# An antibody Fv against the DNA mimic protein DMP19

The target was a DMP19 C-terminal domain-containing protein from Paenibacillus.

Target sequence: MDKETVWQSIWQKVENDGQSSLNKYERIWLNVDGLIGDVNGGGLISFFYNHGADNYKETIEDLETIGAESAITLVNNIGSMFPDGVPPVNIEERNEIIDSWEHDELNEFFENLDEQFYAIMDDLENKLEPVIAEAIKLADE

Starting Fv, with VH and VL each numbered sequentially: VH: QVQLVESGPGRVKPSQTLSLTCTVSGDSISNSDYQWNWIRQPAGKELEWIGRITGFGFTRYNPSLKSRVTISVDRSKNEFSLTLNSVTAADTAVYFCGRSNDQNYIEYWGQGTLVTVSS VL: AIQMTQSPSTLSASVGDRVTITCRASQDVRRLLAWYQQKPGKAPKLLIYDASSLQSGVPTRFSGSGSGTEFTLTISSLQPDDFASYYCQQNFGSSTFGRGTKVEIK

Predicted complex (target, then binder):
Amino acid sequence: MDKETVWQSIWQKVENDGQSSLNKYERIWLNVDGLIGDVNGGGLISFFYNHGADNYKETIEDLETIGAESAITLVNNIGSMFPDGVPPVNIEERNEIIDSWEHDELNEFFENLDEQFYAIMDDLENKLEPVIAEAIKLADE
Amino acid sequence: QVQLVESGPGRVKPSQTLSLTCTVSGDSISNSDYQWNWIRQPAGKELEWIGRITGFGFTRYNPSLKSRVTISVDRSKNEFSLTLNSVTAADTAVYFCGRSNDQNYIEYWGQGTLVTVSS
Amino acid sequence: AIQMTQSPSTLSASVGDRVTITCRASQDVRRLLAWYQQKPGKAPKLLIYDASSLQSGVPTRFSGSGSGTEFTLTISSLQPDDFASYYCQQNFGSSTFGRGTKVEIK
């Protein structure tokens, strides 16, 4: 199967049966690609404001699995701002906390984190490629 | 269908502030899948991306305009707006609003509104 | 900021011609590049996203290729409706448009 067909099947599995129905390569692909998309669109803060951080723990684990330590460090710069040092799983609770922050003061900090993330994006995508290849290979089996 | 419509004054005097509003229909401005953009085009010239805002208020600006630009969102009106300070004749352009996704390509554009900066 | 060099600035062509427009980015933008068509007095219309993916409703005579720093829009057989201006847009972080290519009747 081609990459796009496999990607669509991953989303179908998540819709039908949730993220737990994915093999480890599919999960890493889903979570890391989602993080990259959030950073590129609305910035790293969007990962936390959107549904990406519902799976914060899993995303950190997946980044660890592919050896993406620079990405983990950048994600944790925001993750550690939450009261318990980790974002709540519930999106409404997360958004309420983020809405309480002094956004004007933090905008420069978030932009700086985004620029740092852009600088490691090539390396992160290179680390993701073998995972994508394995997910495609397993889908053919 | 998603529609975006720009509104604001067609003329602004030099050194004053240009203010525009984009009214969104057919989608919620709070939809976390999307970002809301301003783009401009001087007559016969290239498109220039001004910046974008998320539905919860986080912005990214074109570095060349950042010192003069503010983009804001009004969720209750389903609108987002552009403020450009200290305008000159070089700011005369058609201004577009647009919706982008996390790949930042703009699928839906407003019709555009001409803003002329003149005495 | 990422600079986009689009060429040519103007292209004269006839109906049926194969048309090729190129964009070069000053740094690697992976596949995060879009192509737009714009007719006078109108907003741009998305043709191609992610370098090579055809937007819904766009004729298959349009195709995109490339990754990294070099990208190409191709119209395989130019039609009367295709006389317009074309813009590339890099989408990596902050966004940058090319200067445009006007495709004119020969």
């Amino acid at each position: 199967m081609d990459k796009e067909t496999v990607w669509q099947s991953i989303w179908q599995k998540v819709e039908n049966d949730g993220q737990s129905s994915l093999n480890k390569y599919e999960r890493i692909w889903l979570n890391v690609d989602g993080l990259i998309g959030d950073v590129n669109g609305g910035g790293l803060i969007s990962f936390f404001y959107n549904h990406g951080a519902d799976n914060y723990k899993e995303t950190i684990e997946d980044l660890e699995t592919i050896g993406a330590e620079s990405a983990i460090t950048l994600v944790n710069n925001i993750g550690s701002m939450f009261p318990d040092g980790v974002p709540p799983v519930n999106i409404e609770e997360r958004n309420e906390i983020i809405d309480s922050w002094e956004h004007d003061e933090l905008n420069e900090f978030f932009e700086n984190l985004d620029e740092q993330f852009y600088a490691i994006m090539d390396d992160l995508e290179n680390k993701l490629e073998p995972v994508i290849a394995e997910a495609i290979k397993l889908a053919d089996e | 269908q998603v529609q975006l419509v720009e509104s604001g004054p067609g003329r602004v005097k030099p050194s004053q502030t240009l203010s525009l509003t984009c009214t969104v229909s057919g989608d919620s401005i709070s939809n976390s899948d999307y970002q809301w953009n301003w783009i401009r085009q001087p007559a016969g010239k290239e498109l220039e991306w001004i910046g974008r805002i998320t539905g919860f208020g986080f912005t990214r600006y074109n570095p060349s305009l950042k010192s003069r630009v503010t983009i804001s969102v009004d969720r209750s009106k389903n609108e987002f707006s552009l403020t450009l300070n200290s305008v000159t004749a070089a700011d005369t352009a058609v201004y577009f609003c647009g919706r982008s996704n996390d790949q930042n390509y703009i699928e839906y554009w407003g019709q555009g509104t001409l803003v002329t900066v003149s005495s | 900021a990422i600079q986009m060099t689009q060429s040519p600035s103007t292209l004269s062509a006839s109906v049926g011609d194969r048309v090729t427009i190129t964009c070069r980015a000053s740094q690697d933008v992976r596949r995060l590049l879009a192509w737009y068509q714009q007719k006078p007095g109108k907003a741009p219309k998305l043709l191609i996203y992610d370098a090579s993916s055809l937007q819904s409703g766009v004729p298959t005579r349009f195709s995109g290729s490339g990754s990294g720093t070099e990208f190409t829009l191709t119209i395989s057989s130019l039609q009367p409706d295709d006389f317009a201006s074309y813009y590339c847009q890099q989408n990596f972080g902050s966004s940058t448009f090319g200067r445009g290519t006007k495709v004119e009747i020969k």

All structures and binding outcomes here were predicted by computer, and none was measured experimentally.

## CDR-H3 and target Asn40

Round 1 tried VH Thr59Ile/Asn104Arg. Thr59, in CDR-H2, grazed target Asn107 and Glu111, while Asn104, in CDR-H3, hydrogen-bonded to the backbone of target Asn40. The pair scored far below the starting design and gave no reliable binding pose. Arginine may have been too long for a site against the target backbone, but either mutation could have been responsible.

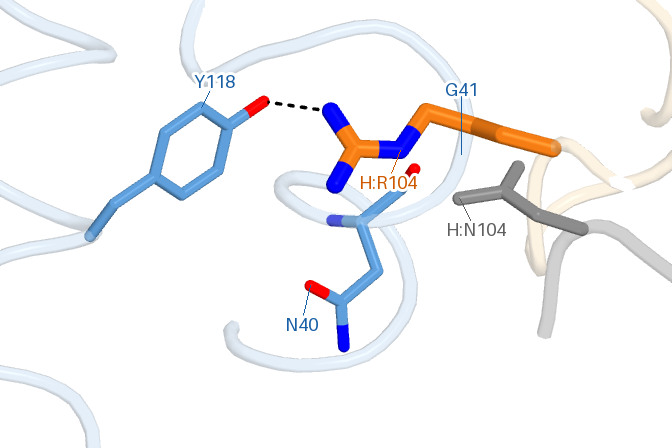
VH Asn104Arg near target Asn40, Gly41 and Tyr118, with the old side chain gray, the new one orange and target residues blue. In every panel, a dashed line is a polar contact in that particular model; some don't hold up in repeat predictions, and the text doesn't count them.

Round 2 changed that CDR-H3 asparagine alone, with VH Asn104His. Predicted binding was again much weaker, and the pose was uncertain. Histidine can form hydrogen bonds too, so the bulk of its ring may have been the problem. The starting Fv remained the working design.

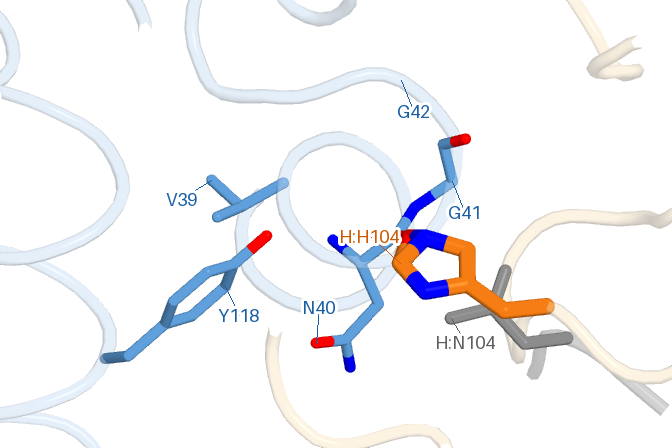
VH Asn104His beside target Asn40, Gly41 and Gly42.

## CDR-H1, CDR-H2 and the neighbouring loops

In round 3, VH Asp33Asn replaced a CDR-H1 residue with no steady target contact. It ranked higher and became the working design. Asn33 only brushed target Asn50, but VH Ser32 now packed against target Tyr49, and framework VH Arg75 formed a salt bridge with target Asp99. The target is acidic, as DNA mimics tend to be, so removing a negative charge probably eased the approach.

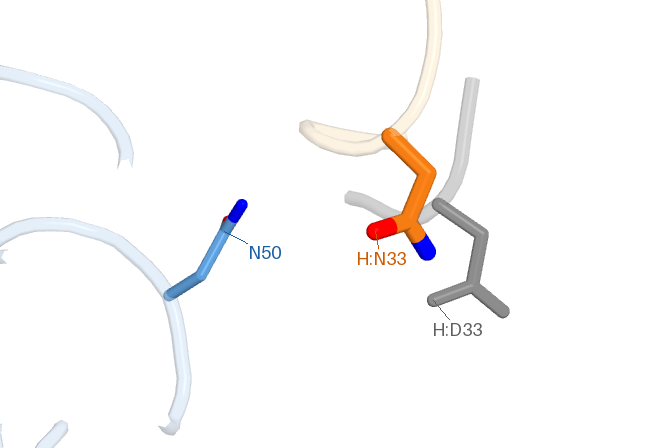
VH Asp33Asn near target Asn50.

Round 4 combined VH Asn31Ser/Phe58Leu. Asn31, in CDR-H1, had no consistent partner, whereas Phe58, in CDR-H2, lay against target Ile45, His103, Asn107 and Phe110. The variant ranked far lower, with no dependable pose, and was dropped. This round could not separate the loss of the aromatic ring from a possible change in CDR-H1 shape.

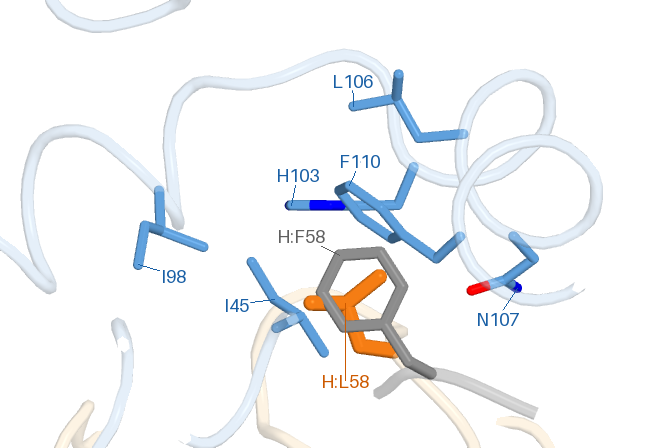
VH Phe58Leu among target Ile45, Ile98, His103 and Phe110.

Round 5 tested VH Arg52Ser, at a CDR-H2 residue lightly touching target Gly41, Gly42 and Gly43. The mutation was expected to hurt binding severely and was rejected. No convincing pose emerged. Such light contacts did not explain the loss, though serine lacks both arginine's charge and its reach toward the exposed glycine backbone.

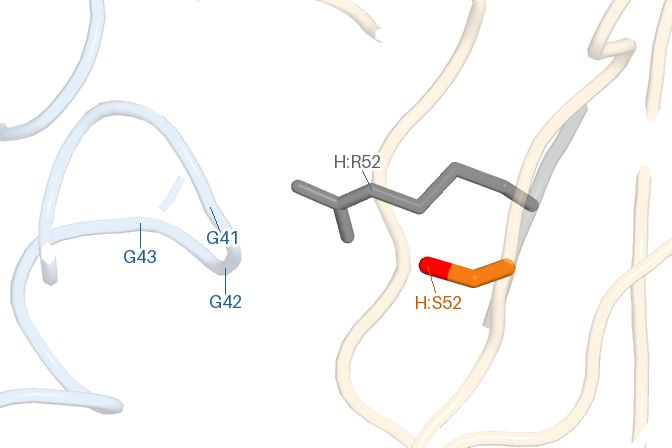
VH Arg52Ser opposite target Gly41, Gly42 and Gly43.

Round 6 paired VH Thr59Ser with VL Phe92Ser. In the working design, Thr59 hydrogen-bonded to target Asn107 through its backbone and side chain, and Phe92, in CDR-L3, rested on target Tyr118. The pair scored far below that design and was set aside. Its pose was unresolved. Serine preserves threonine's hydroxyl but none of phenylalanine's ring, making lost aromatic packing a plausible, unproven cause.

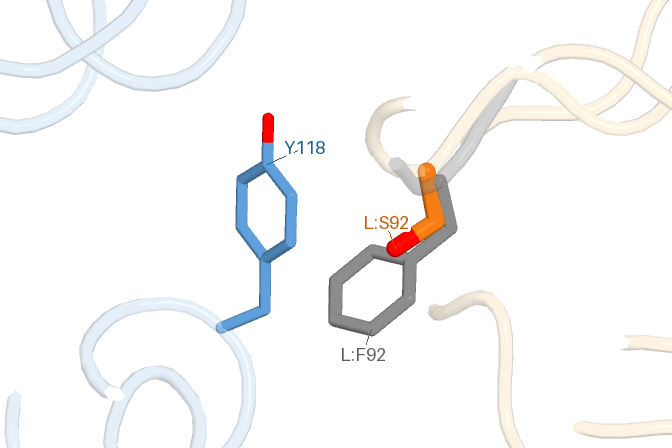
VL Phe92Ser near target Tyr118, with the variant overlaid on the earlier design's pose.

In round 7, VH Ser32Gly removed a CDR-H1 side chain from a residue that packed on target Tyr49 and hydrogen-bonded to target Asn50. Predicted binding was essentially unchanged, so Ser32 stayed. Glycine lost the packing but bonded to Asn50 through its backbone, suggesting that the side chain was dispensable.

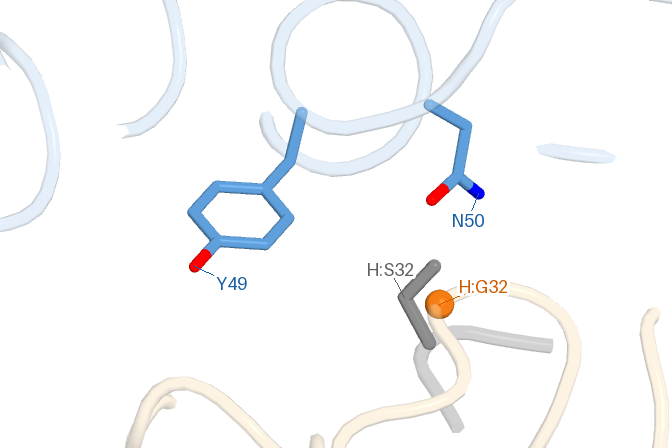
VH Ser32Gly beside target Tyr49 and Asn50.

Round 8 introduced VH Phe58Val, replacing the ring that sat among target Ile45, His103, Asn107 and Phe110. It ranked far lower, could not be placed reliably on the target and was discarded. Valine is hydrophobic, but it is short and branches next to the backbone, so it probably could not reach into this patch.

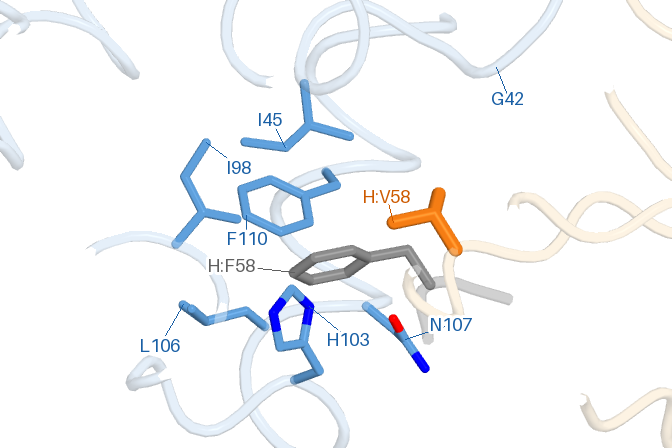
VH Phe58Val among target Ile45, Ile98, His103 and Phe110.

Round 9 made VH Thr54Ser, at a CDR-H2 residue packed against target Gly42. Predicted binding was much weaker, and Thr54 was retained. The variant had no trustworthy pose. Only a methyl group had been removed, which suggests that it mattered for a close fit or for the shape of the loop.

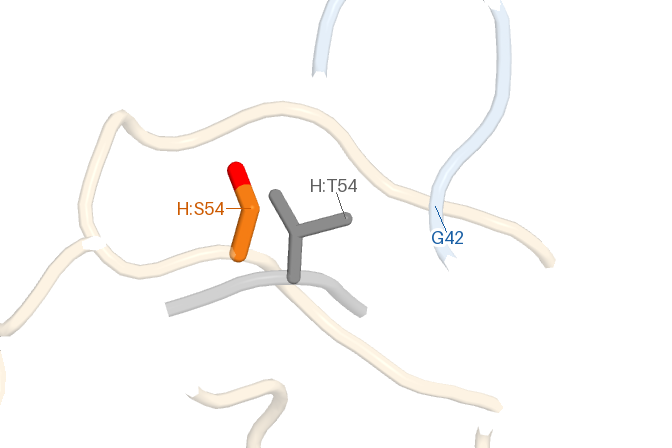
VH Thr54Ser next to target Gly42.

## CDR-L3 and the edges of the site

Round 10 combined VH Gly55Arg in CDR-H2 with VL Ser94Lys in CDR-L3. Neither original residue touched the target consistently. The variant scored far above the working design and replaced it. Arg55 hydrogen-bonded to target Asn95, and Lys94 formed a salt bridge with target Glu111. VH Asn33 gained contacts with target Tyr49 and VH Phe56 with target Asn95, while VH Ser32 lost its contacts and VH Gln35 its packing on target Gly41. Long, positive side chains likely suited the acidic surface, although their separate contributions were unknown.

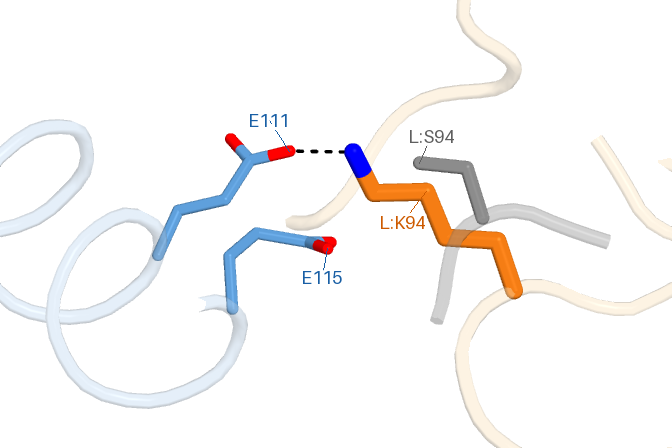
VL Ser94Lys near target Glu111 and Glu115.

Round 11 tried VL Gly93Arg, where the glycine only skimmed target Asn40 and Tyr118. This ranked higher and was carried forward. Arg93 packed against both residues and hydrogen-bonded to Asn40, including backbone to backbone. VH Arg60 gained a bond to the target Gly41 backbone, while VH Asn104 lost its bond to Asn40. Arginine probably filled unused space, with its aliphatic stem supplying packing and its tip polar contact.

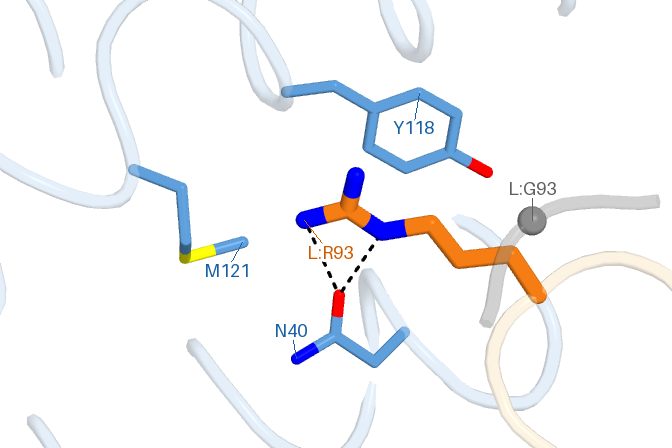
VL Gly93Arg beside target Asn40, Tyr118 and Met121.

## The VH surface around target Tyr49

Round 12 tested VH Thr54Tyr/Phe56Leu. By then Thr54 made only slight contact with target Tyr49. Phe56 packed on target Tyr49, Asn95, Ile98 and Asp99, and its backbone bonded to target His103. The pair ranked far lower and was not kept. Tyr54 bonded to the target Gly42 backbone and packed on target Ile45, Ser46 and Tyr49, but Leu56 retained only Asp99. VH Arg55 shifted from target Asn95 to Tyr49 and Asp99, and VH Asn33 lost its packing on Tyr49. The new ring may have displaced its neighbours, or leucine may have covered too little surface.

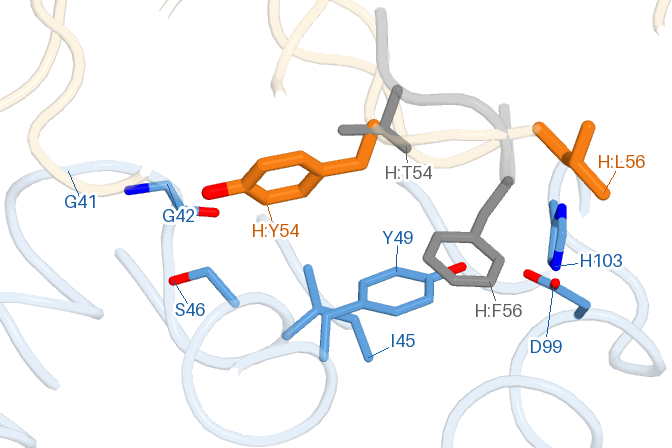
VH Thr54Tyr/Phe56Leu near target Gly42, Ile45, Tyr49 and Asp99.

Round 13 replaced the same lightly touching threonine and broadly packed phenylalanine with VH Thr54Phe/Phe56Lys. It scored below the working design, which stayed in place. Phe54 packed on target Ile45 and Tyr49, while Lys56 lay against target Asp99 and His103 and bonded to the Asp99 backbone. VH Asn33 and Arg55 both lost their bonds to target Asn95. Lysine's charge may have made this loss milder than the last, but neither position was isolated.

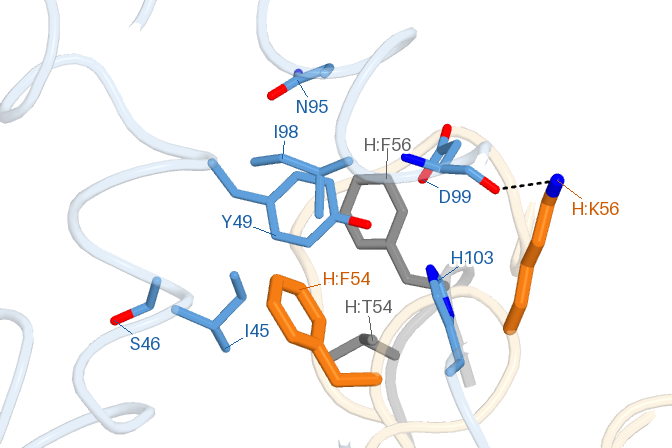
VH Thr54Phe/Phe56Lys among target Ile45, Tyr49, Asp99 and His103.

In round 14, VH Gln35His altered a CDR-H1 residue at the fringe of target Gly41 and Gly42. It ranked about level, and Gln35 was kept. His35 hydrogen-bonded to target Tyr49, but VH Asn104 stopped packing on Gly41, so gain and loss may have cancelled.

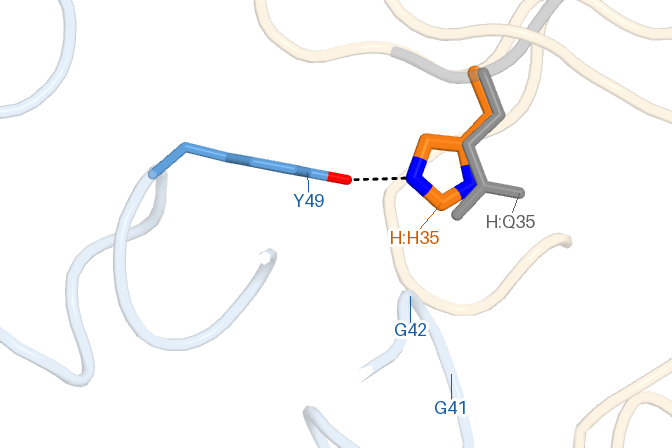
VH Gln35His near target Gly41, Gly42 and Tyr49.

Round 15 tried VH Phe58Leu alone. The ring now contacted target Ile45, Tyr49, Ile98, His103 and Phe110. Predicted binding stayed about the same, and the working design kept Phe58. Leucine still reached Ile45, His103 and Phe110. VH Asp102 gained a backbone bond to target Gly42, while VH Arg60 lost its bond to target Tyr118. Leucine apparently had enough reach, unlike valine in the earlier design. The loss in round 4 may therefore have come from VH Asn31Ser, or from an interface then less able to tolerate leucine.

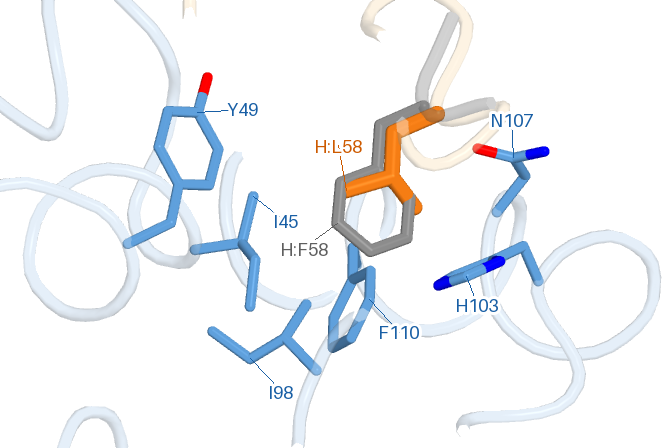
VH Phe58Leu among target Ile45, Tyr49, His103 and Phe110.

## What the predictions favored

The best design was that of round 11, carrying VH Asp33Asn/Gly55Arg and VL Gly93Arg/Ser94Lys. It ranked far higher than the start and had a confidently predicted interface.

Final Fv: VH: QVQLVESGPGRVKPSQTLSLTCTVSGDSISNSNYQWNWIRQPAGKELEWIGRITRFGFTRYNPSLKSRVTISVDRSKNEFSLTLNSVTAADTAVYFCGRSNDQNYIEYWGQGTLVTVSS VL: AIQMTQSPSTLSASVGDRVTITCRASQDVRRLLAWYQQKPGKAPKLLIYDASSLQSGVPTRFSGSGSGTEFTLTISSLQPDDFASYYCQQNFRKSTFGRGTKVEIK

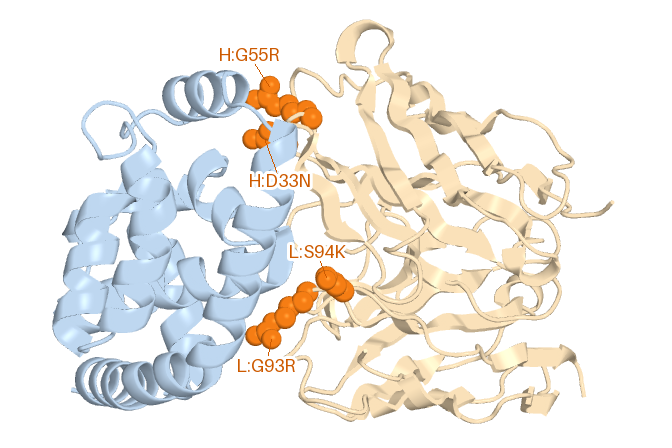
The whole final complex, with the target pale blue, the Fv pale orange and side chains that differ from the start shown as orange spheres.

The predictions favored a hydrophobic core in CDR-H2. VH position 58 called for a large nonpolar side chain against target Ile45, His103 and Phe110, with phenylalanine or, in the improved design, leucine serving. VH Phe56 covered target Tyr49 and Ile98, and was best left alongside Thr54.

Around this core, they favored positive or neutral polar residues. VH Arg60, Lys66 and Arg75 met target Asp114, Glu111 and Asp99 respectively, while VL Lys94 and Arg30 met target Glu111 and Glu125. VH Asn33 and Arg55 bonded to target Asn95. The target stretch from Asn40 to Gly42 was best served by hydrogen-bonding partners: VH Arg52, Arg60 and Asn104, and VL Arg93.

The choices to avoid were negative charge at VH 33, side chains bulkier than asparagine at VH 104, and short replacements such as serine at VH 52 or 54 and valine at VH 58. Replacing VH Phe56 or VL Phe92 also looked risky, though each was changed only alongside another mutation.